Scientist: A lone phenylalanine sits in a loop at this site on the DUF3859 domain-containing protein from Flavobacteriaceae. What does a minibinder need here?

The target sequence is MKCYSIILLLFCSFFSHGQVNSANIKIDSITSLQLVREKFNPEINKLEIKNGFVLGINDSPLFGSDGEIPKYKLIKATLKIKDKSYNLQVDNMYNPWTGDQLNVNFFKIIHSGENHHLLKCIFSDGAGTYAAQWLIEWNSSIRDIITKDELIIESYFQK

The starting binder is MPEGYEVDIFLKERSSNDGESGLEFWALIKNDDSMSEMYVSEEVAKSLENALEYYLEYEEEAQQ

In silico complex, binder last:
Amino acid sequence: MKCYSIILLLFCSFFSHGQVNSANIKIDSITSLQLVREKFNPEINKLEIKNGFVLGINDSPLFGSDGEIPKYKLIKATLKIKDKSYNLQVDNMYNPWTGDQLNVNFFKIIHSGENHHLLKCIFSDGAGTYAAQWLIEWNSSIRDIITKDELIIESYFQK
Amino acid sequence: MPEGYEVDIFLKERSSNDGESGLEFWALIKNDDSMSEMYVSEEVAKSLENALEYYLEYEEEAQQ
Repeated sequence: MKCYSIILLLFCSFFSHGQVNSANIKIDSITSLQLVREKFNPEINKLEIKNGFVLGINDSPLFGSDGEIPKYKLIKATLKIKDKSYNLQVDNMYNPWTGDQLNVNFFKIIHSGENHHLLKCIFSDGAGTYAAQWLIEWNSSIRDIITKDELIIESYFQK
Repeated sequence: MPEGYEVDIFLKERSSNDGESGLEFWALIKNDDSMSEMYVSEEVAKSLENALEYYLEYEEEAQQ
């Protein structure tokens, strides 16, 4: 009797975690980031395909794929710093992480006073690695770099 | 810049939580194996335009 109840609870827990479309990470004592992804739907997106490789989506470069159709699209990123929240630009960002876990070493923030911050992020699902950074100024944010240049990404690891 | 290096500059709307919006200059920078998009401030974009004009004038003078 009790073994069946335990198995059922574990099974329900796995189903809930297997449907996770969001991930949270605490970057420092005052900063957290929430990321939301959804399954990519190729039927409502314009794919540029050449020789079997996806080169672009909706007339834009894509980040997070190595030529395959993306599995996930990053649809929301909410940065919280103390009492302020910022909705970050996430256009063209795909396959932002694998599984349920974020690597804490991929996320850094530099505070230059109370109203000026630089958020540096590395995104990867194992095959497609890219970096993005956002400049936070007062009540606004701008994604001032997004790149799959391996030399630039490596420099993020060493900073 | 090395050969085969491309830079395209374009306009894109920025995100703002307070309802302010504006167009920002962006650069798509790519070569054979790498690609980046970078924000370019309006001040930097104007400075690049001025520097290009100056360079072209210098090249013309240096030839004759």

Colleague: The structures and binding outcomes are all computational estimates, with no measurement behind them. Each step makes substitutions in the template, the best binder so far, and is compared with it.

Scientist: What do M35→L and M38→K, in the binder's third strand, do?

Colleague: The modelled interaction gets weaker. Neither the starting binder nor this variant can be placed reliably on the target, so contacts cannot explain why.

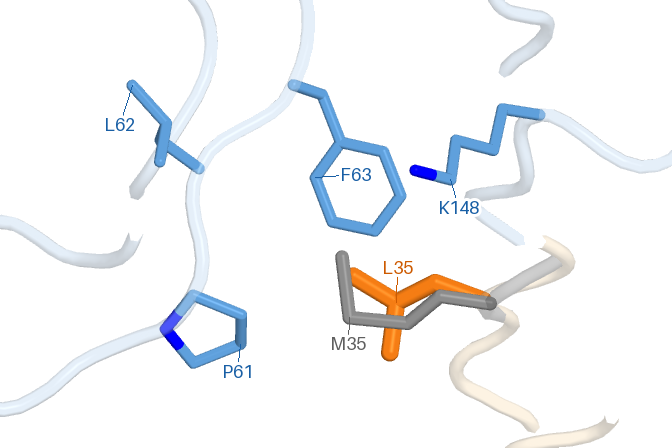
M35→L near target P61, F63 and K148, with the old side chain gray, the new one orange and target residues blue. These views use one predicted model apiece and draw its polar contacts as dashes; the text follows the consensus of the predictions, so the two can differ.

Scientist: And K12→H in the first strand, with M38→A?

Colleague: They weaken the modelled interaction. One largely removes a positive charge and the other shortens a hydrophobic side chain, but the binder's placement stays uncertain.

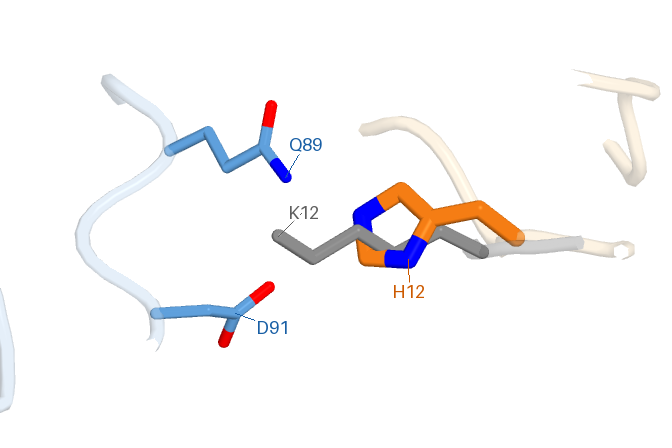
K12→H near target Q89 and D91, with the old binder laid onto the new pose.

Scientist: What about S16→D and N17→E in the loop after that strand, plus Y39→R in the third?

Colleague: Predicted binding is weaker. The loop gains acids and the strand trades a ring for a positive charge, with no dependable pose to interpret.

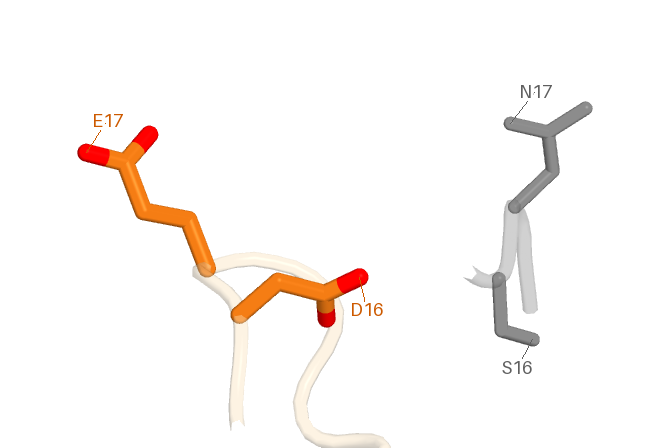
S16→D and N17→E, with the old binder laid onto the new pose and no target residue close enough to draw.

Scientist: Suppose L28→F, in the second strand, comes with M35→V and E37→T?

Colleague: The modelled interaction weakens. Valine and threonine generally suit strands, yet no clear binding arrangement emerges.

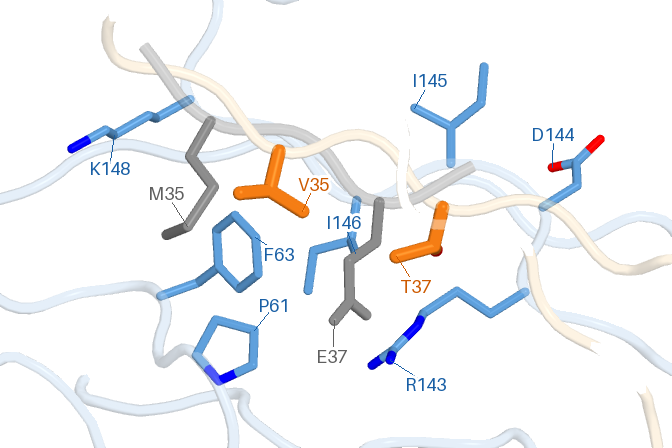
M35→V and E37→T near target P61, F63, R143 and I146.

Scientist: How do S16→E, S36→T and M38→I fare?

Colleague: The modelled interaction is about the same, so the template stays. The third strand gains branched side chains, while the pose remains unresolved.

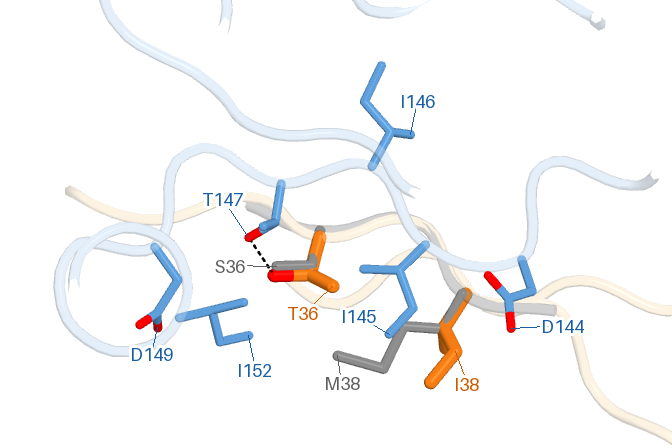
S36→T and M38→I near target D144, I145 and T147.

Scientist: What follows from M35→P, Y39→E and, in the helix, Q63→A?

Colleague: A weaker modelled interaction. Proline lacks the backbone hydrogen used in strand pairing, which might matter, but there is no trustworthy pose to support that.

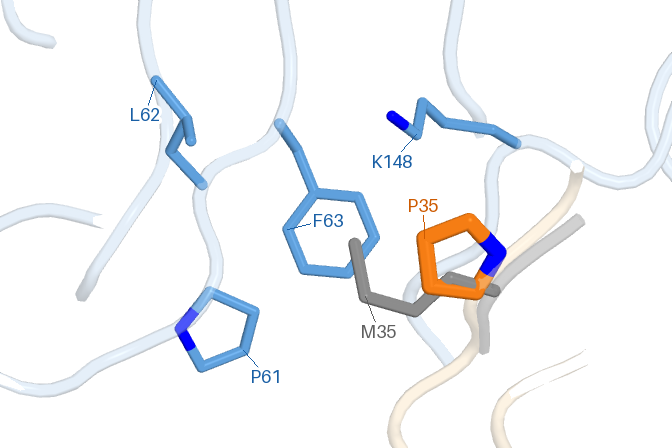
M35→P near target P61, F63 and K148.

Scientist: And S15→P in the loop, with M35→E and S36→V?

Colleague: Predicted binding weakens. Proline restricts the loop and glutamate puts charge at a hydrophobic position, though their contacts are unknown.

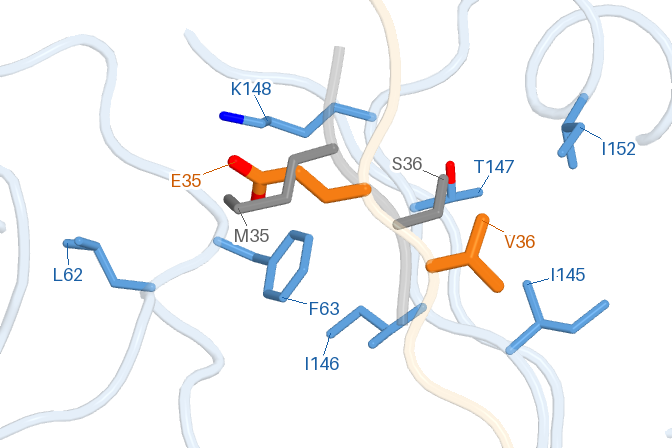
M35→E and S36→V near target F63, T147 and K148.

Scientist: What happens with S15→A and E37→R?

Colleague: The modelled interaction gets weaker. The loop loses a hydroxyl and a strand charge is reversed, but the placement is too doubtful to blame either.

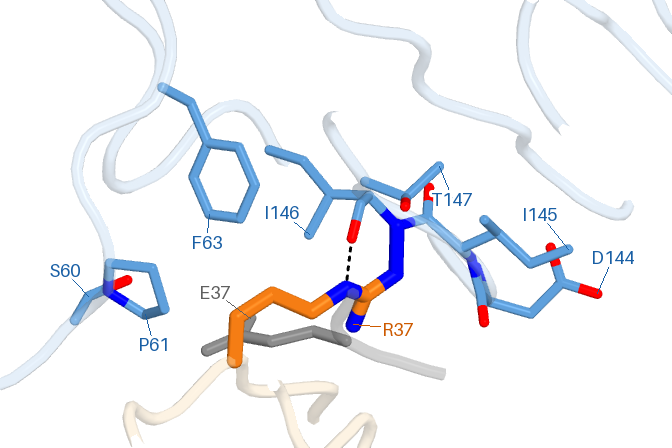
E37→R near target P61, F63, D144 and I146.

Scientist: How about E24→I in the second strand, with E37→V and Y39→I?

Colleague: This step weakens predicted binding. Making these strands more hydrophobic does not settle the binder onto the target.

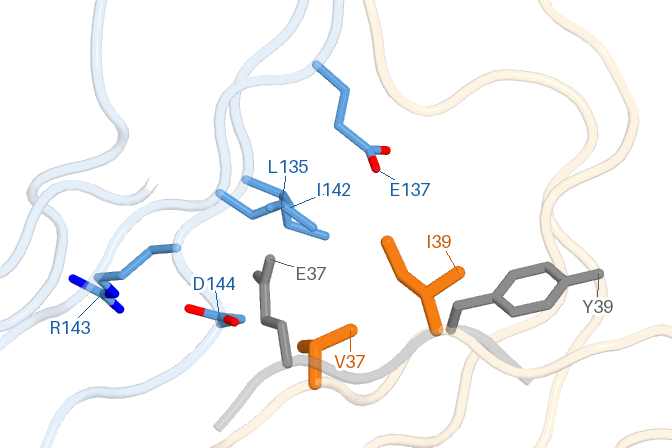
E37→V and Y39→I near target I142, R143 and D144, with the old binder laid onto the new pose.

Scientist: What of R14→I and D18→Y in the loop, with S36→Q?

Colleague: The modelled interaction comes out weaker. The loop trades charges for bulky neutral groups, with no reliable contacts to explain the loss.

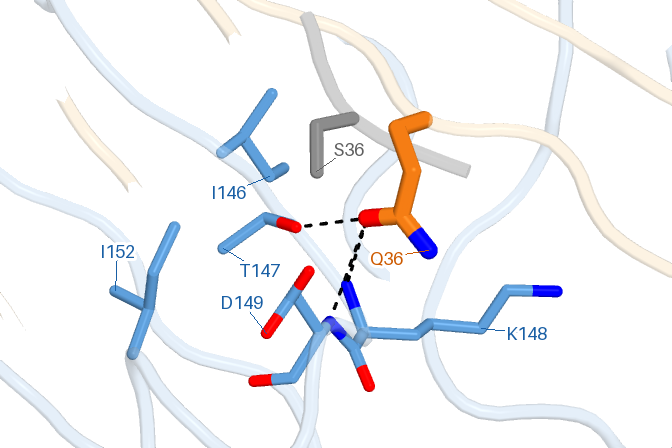
S36→Q near target T147, D149 and I152.

Scientist: And S15→L, S16→K and S36→V?

Colleague: Together they weaken the modelled interaction. Each replaces a small polar serine with something larger, and the pose is still uncertain.

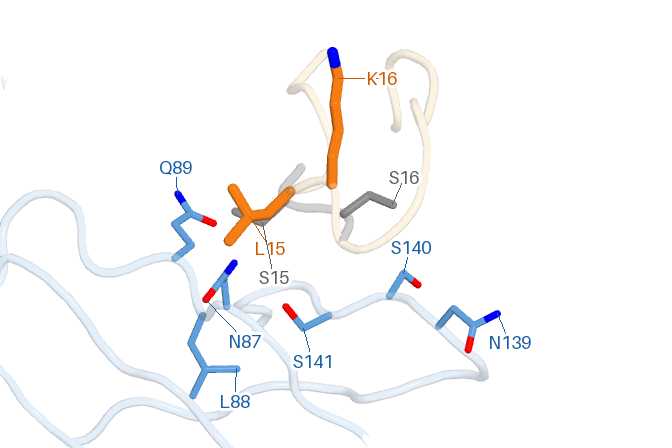
S15→L and S16→K near target N87, Q89 and S141.

Scientist: Where do E24→R, M38→A and Y39→M lead?

Colleague: To weaker predicted binding. Both variants with alanine at binder position 38 lose ground, but neither isolates it or has a dependable pose.

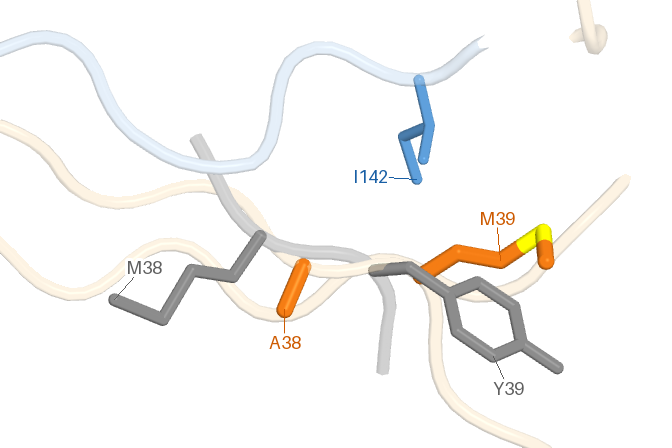
M38→A and Y39→M near target I142, with the old binder laid onto the new pose.

Scientist: What about N17→G, M38→H and Y39→N?

Colleague: The modelled interaction is essentially unchanged. A more flexible loop and more polar strand leave the placement unresolved, and the starting binder remains the template.

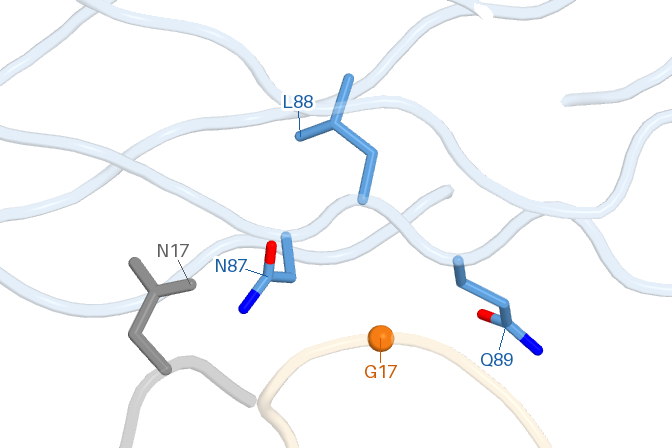
N17→G near target N87, L88 and Q89, with the old binder laid onto the new pose.

Scientist: And M38→I with V40→I, just past the third strand?

Colleague: The modelled interaction gets stronger, and this becomes the template. There is now a credible pose, in which binder I38 only grazes target D144 and binder I40 makes no lasting contact. The isoleucines may help by shaping the binder's strand. M38→I brings no gain in its earlier combination, so V40→I or the pairing may matter, but neither is isolated.

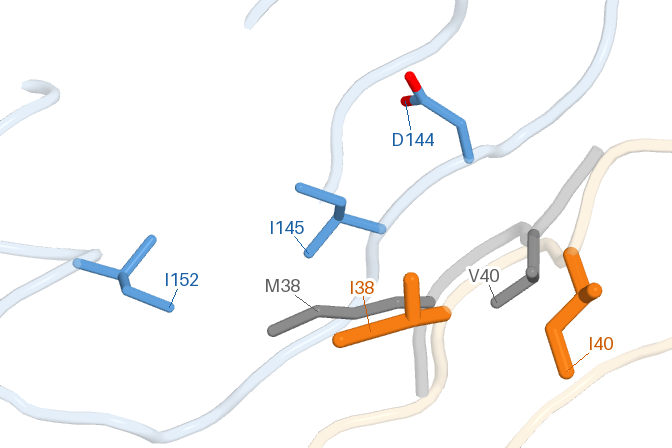
M38→I and V40→I near target D144, I145 and I152.

Scientist: From that template, what do M35→K and I38→R do?

Colleague: The modelled interaction becomes far weaker, so both are dropped. In the template, binder M35 rests against target P61, F63 and K148, and its backbone hydrogen-bonds to target T147 and the backbone of K148. The variant loses any reliable pose. A charge probably suits that largely nonpolar patch poorly, although arginine at binder position 38 may share the blame.

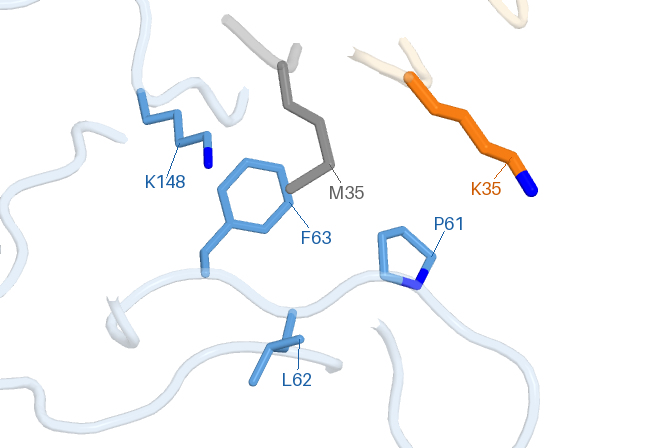
M35→K near target P61, F63 and K148, with the variant laid onto the earlier design's pose.

Scientist: How about M1→L at the terminus, M35→I, and L48→P in the helix?

Colleague: The modelled interaction is far stronger, making this the new template. Binder I35 keeps the packing against target P61, F63 and K148 and the backbone bond with K148, though the bond to T147 goes. Elsewhere, the backbone of binder E13 gains a hydrogen bond to target Q89, while binder S15 and N17 pair backbone to backbone with target S141 and N139, respectively.

Binder positions 1 and 48 make no persistent contact before or after. Proline can bend a helix, so a shift in the fold might seat the loop better, but no single substitution can take the credit.

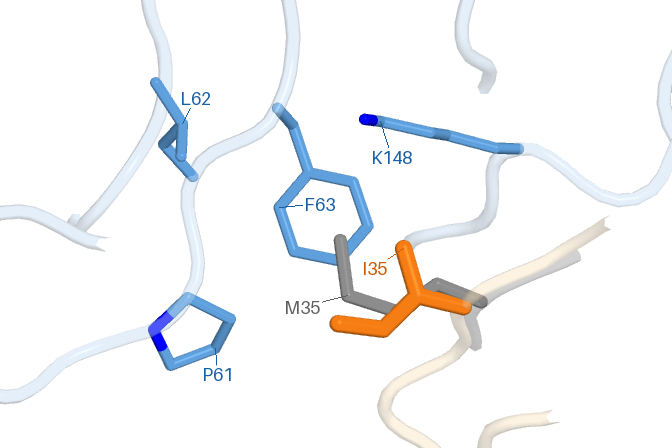
M35→I near target P61, F63 and K148.

Scientist: What comes of S15→H, E37→M and, in the helix, E59→V?

Colleague: Predicted binding gets weaker, and the template stands. Binder S15 lies against target Q89 and hydrogen-bonds to the backbones of N87 and S141, whereas histidine holds no steady contact. Binder E13, R14 and N17 lose hydrogen bonds too.

Binder M37 keeps its backbone pairing with target I146 and reaches P61 and F63, but gives up glutamate's salt bridge to target R143. Binder V59 touches target L151 and I152 instead of D149 and L151, and binder W26 gains contact with target D144. Removing the glutamates also ends like-charge approaches to target D91 and D149. The lost polar bonds appear to outweigh these gains.

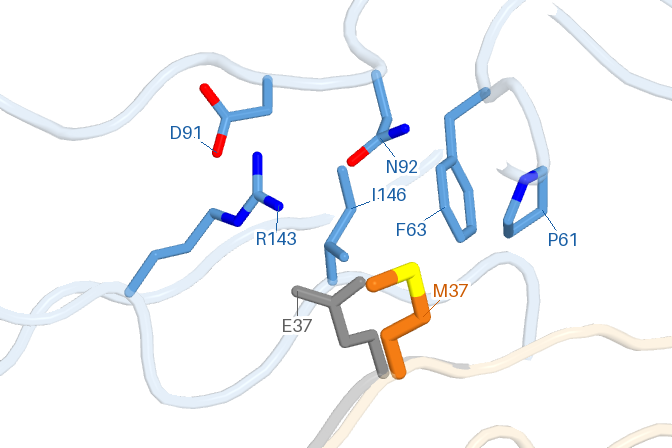
E37→M near target P61, F63, D91, R143 and I146.

Scientist: And S15→L with I38→M?

Colleague: The modelled interaction holds about level, and neither is kept. Binder L15 loses serine's bond to target N87, but packs against L88 and Q89 and retains the backbone pairing with S141. Binder M38 meets target I145 as isoleucine does. Binder E13 loses its bond to target Q89, and binder Y55 its packing against target I152. Leucine's added packing may offset those losses.

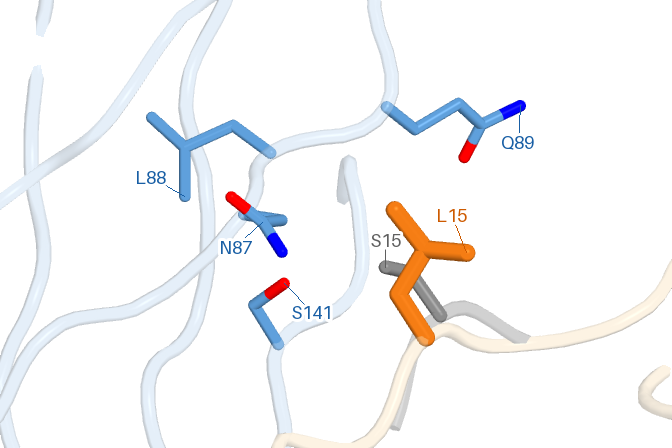
S15→L near target N87, L88, Q89 and S141.

Scientist: What about P2→S near the terminus, with N17→K and I35→M?

Colleague: There is little change in the modelled interaction, so the template is retained. Binder position 2 has no steady contact either way, and binder M35 reproduces isoleucine's contacts. Binder K17 leans on target N87, giving up asparagine's bonds to the backbones of target S85 and N139. Binder E13 and S15 also lose hydrogen bonds. The contacts do not explain why this costs so little.

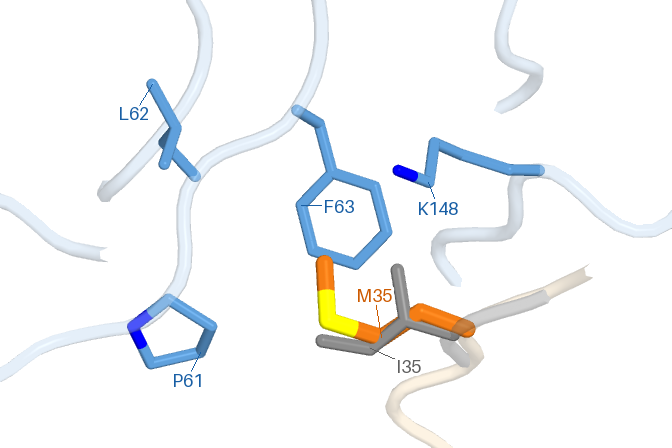
I35→M near target P61, F63 and K148.

Scientist: Which design is best overall?

Colleague: The one carrying M1→L, M35→I, M38→I, V40→I and L48→P, whose modelled interaction is far stronger than the starting binder's.

Its sequence is LPEGYEVDIFLKERSSNDGESGLEFWALIKNDDSISEIYISEEVAKSPENALEYYLEYEEEAQQ

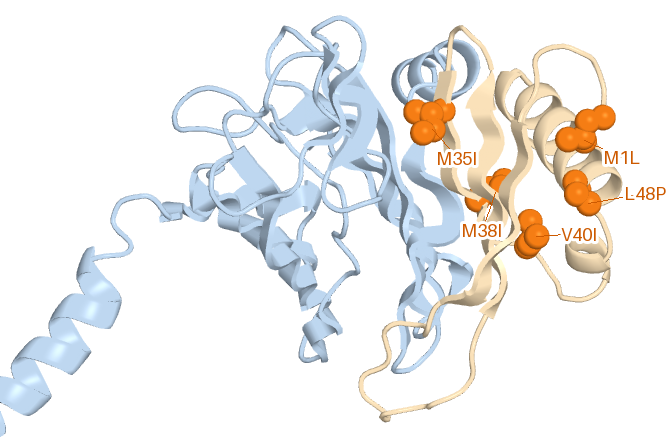
The whole final complex, with the target pale blue, the binder pale orange and side chains that differ from the start as orange spheres.

Scientist: So what does this target want from a binder?

Colleague: The predictions favor a strand that pairs with the target's backbone, with binder positions 35, 37 and 39 opposite target K148, I146 and D144. Isoleucine or methionine fits at binder 35, against target P61 and F63, and at binder 38, against target I145. The best design keeps E37 for target R143, S36 for target T147 and Y39 for target I142.

Around that strand, binder W26 and L28 cover target I142 and P61, binder K12 forms a salt bridge with target D91, and the binder's helical Y55 and Y58 pack against target I152. In the binder's loop, serine or leucine at 15 preserves pairing with target S141, though individual loop bonds seem dispensable.

The predictions disfavor combinations that put charge at binder 35 or 38, proline at 35, or anything tried in place of E37. Because every step combines substitutions, those preferences remain inferences.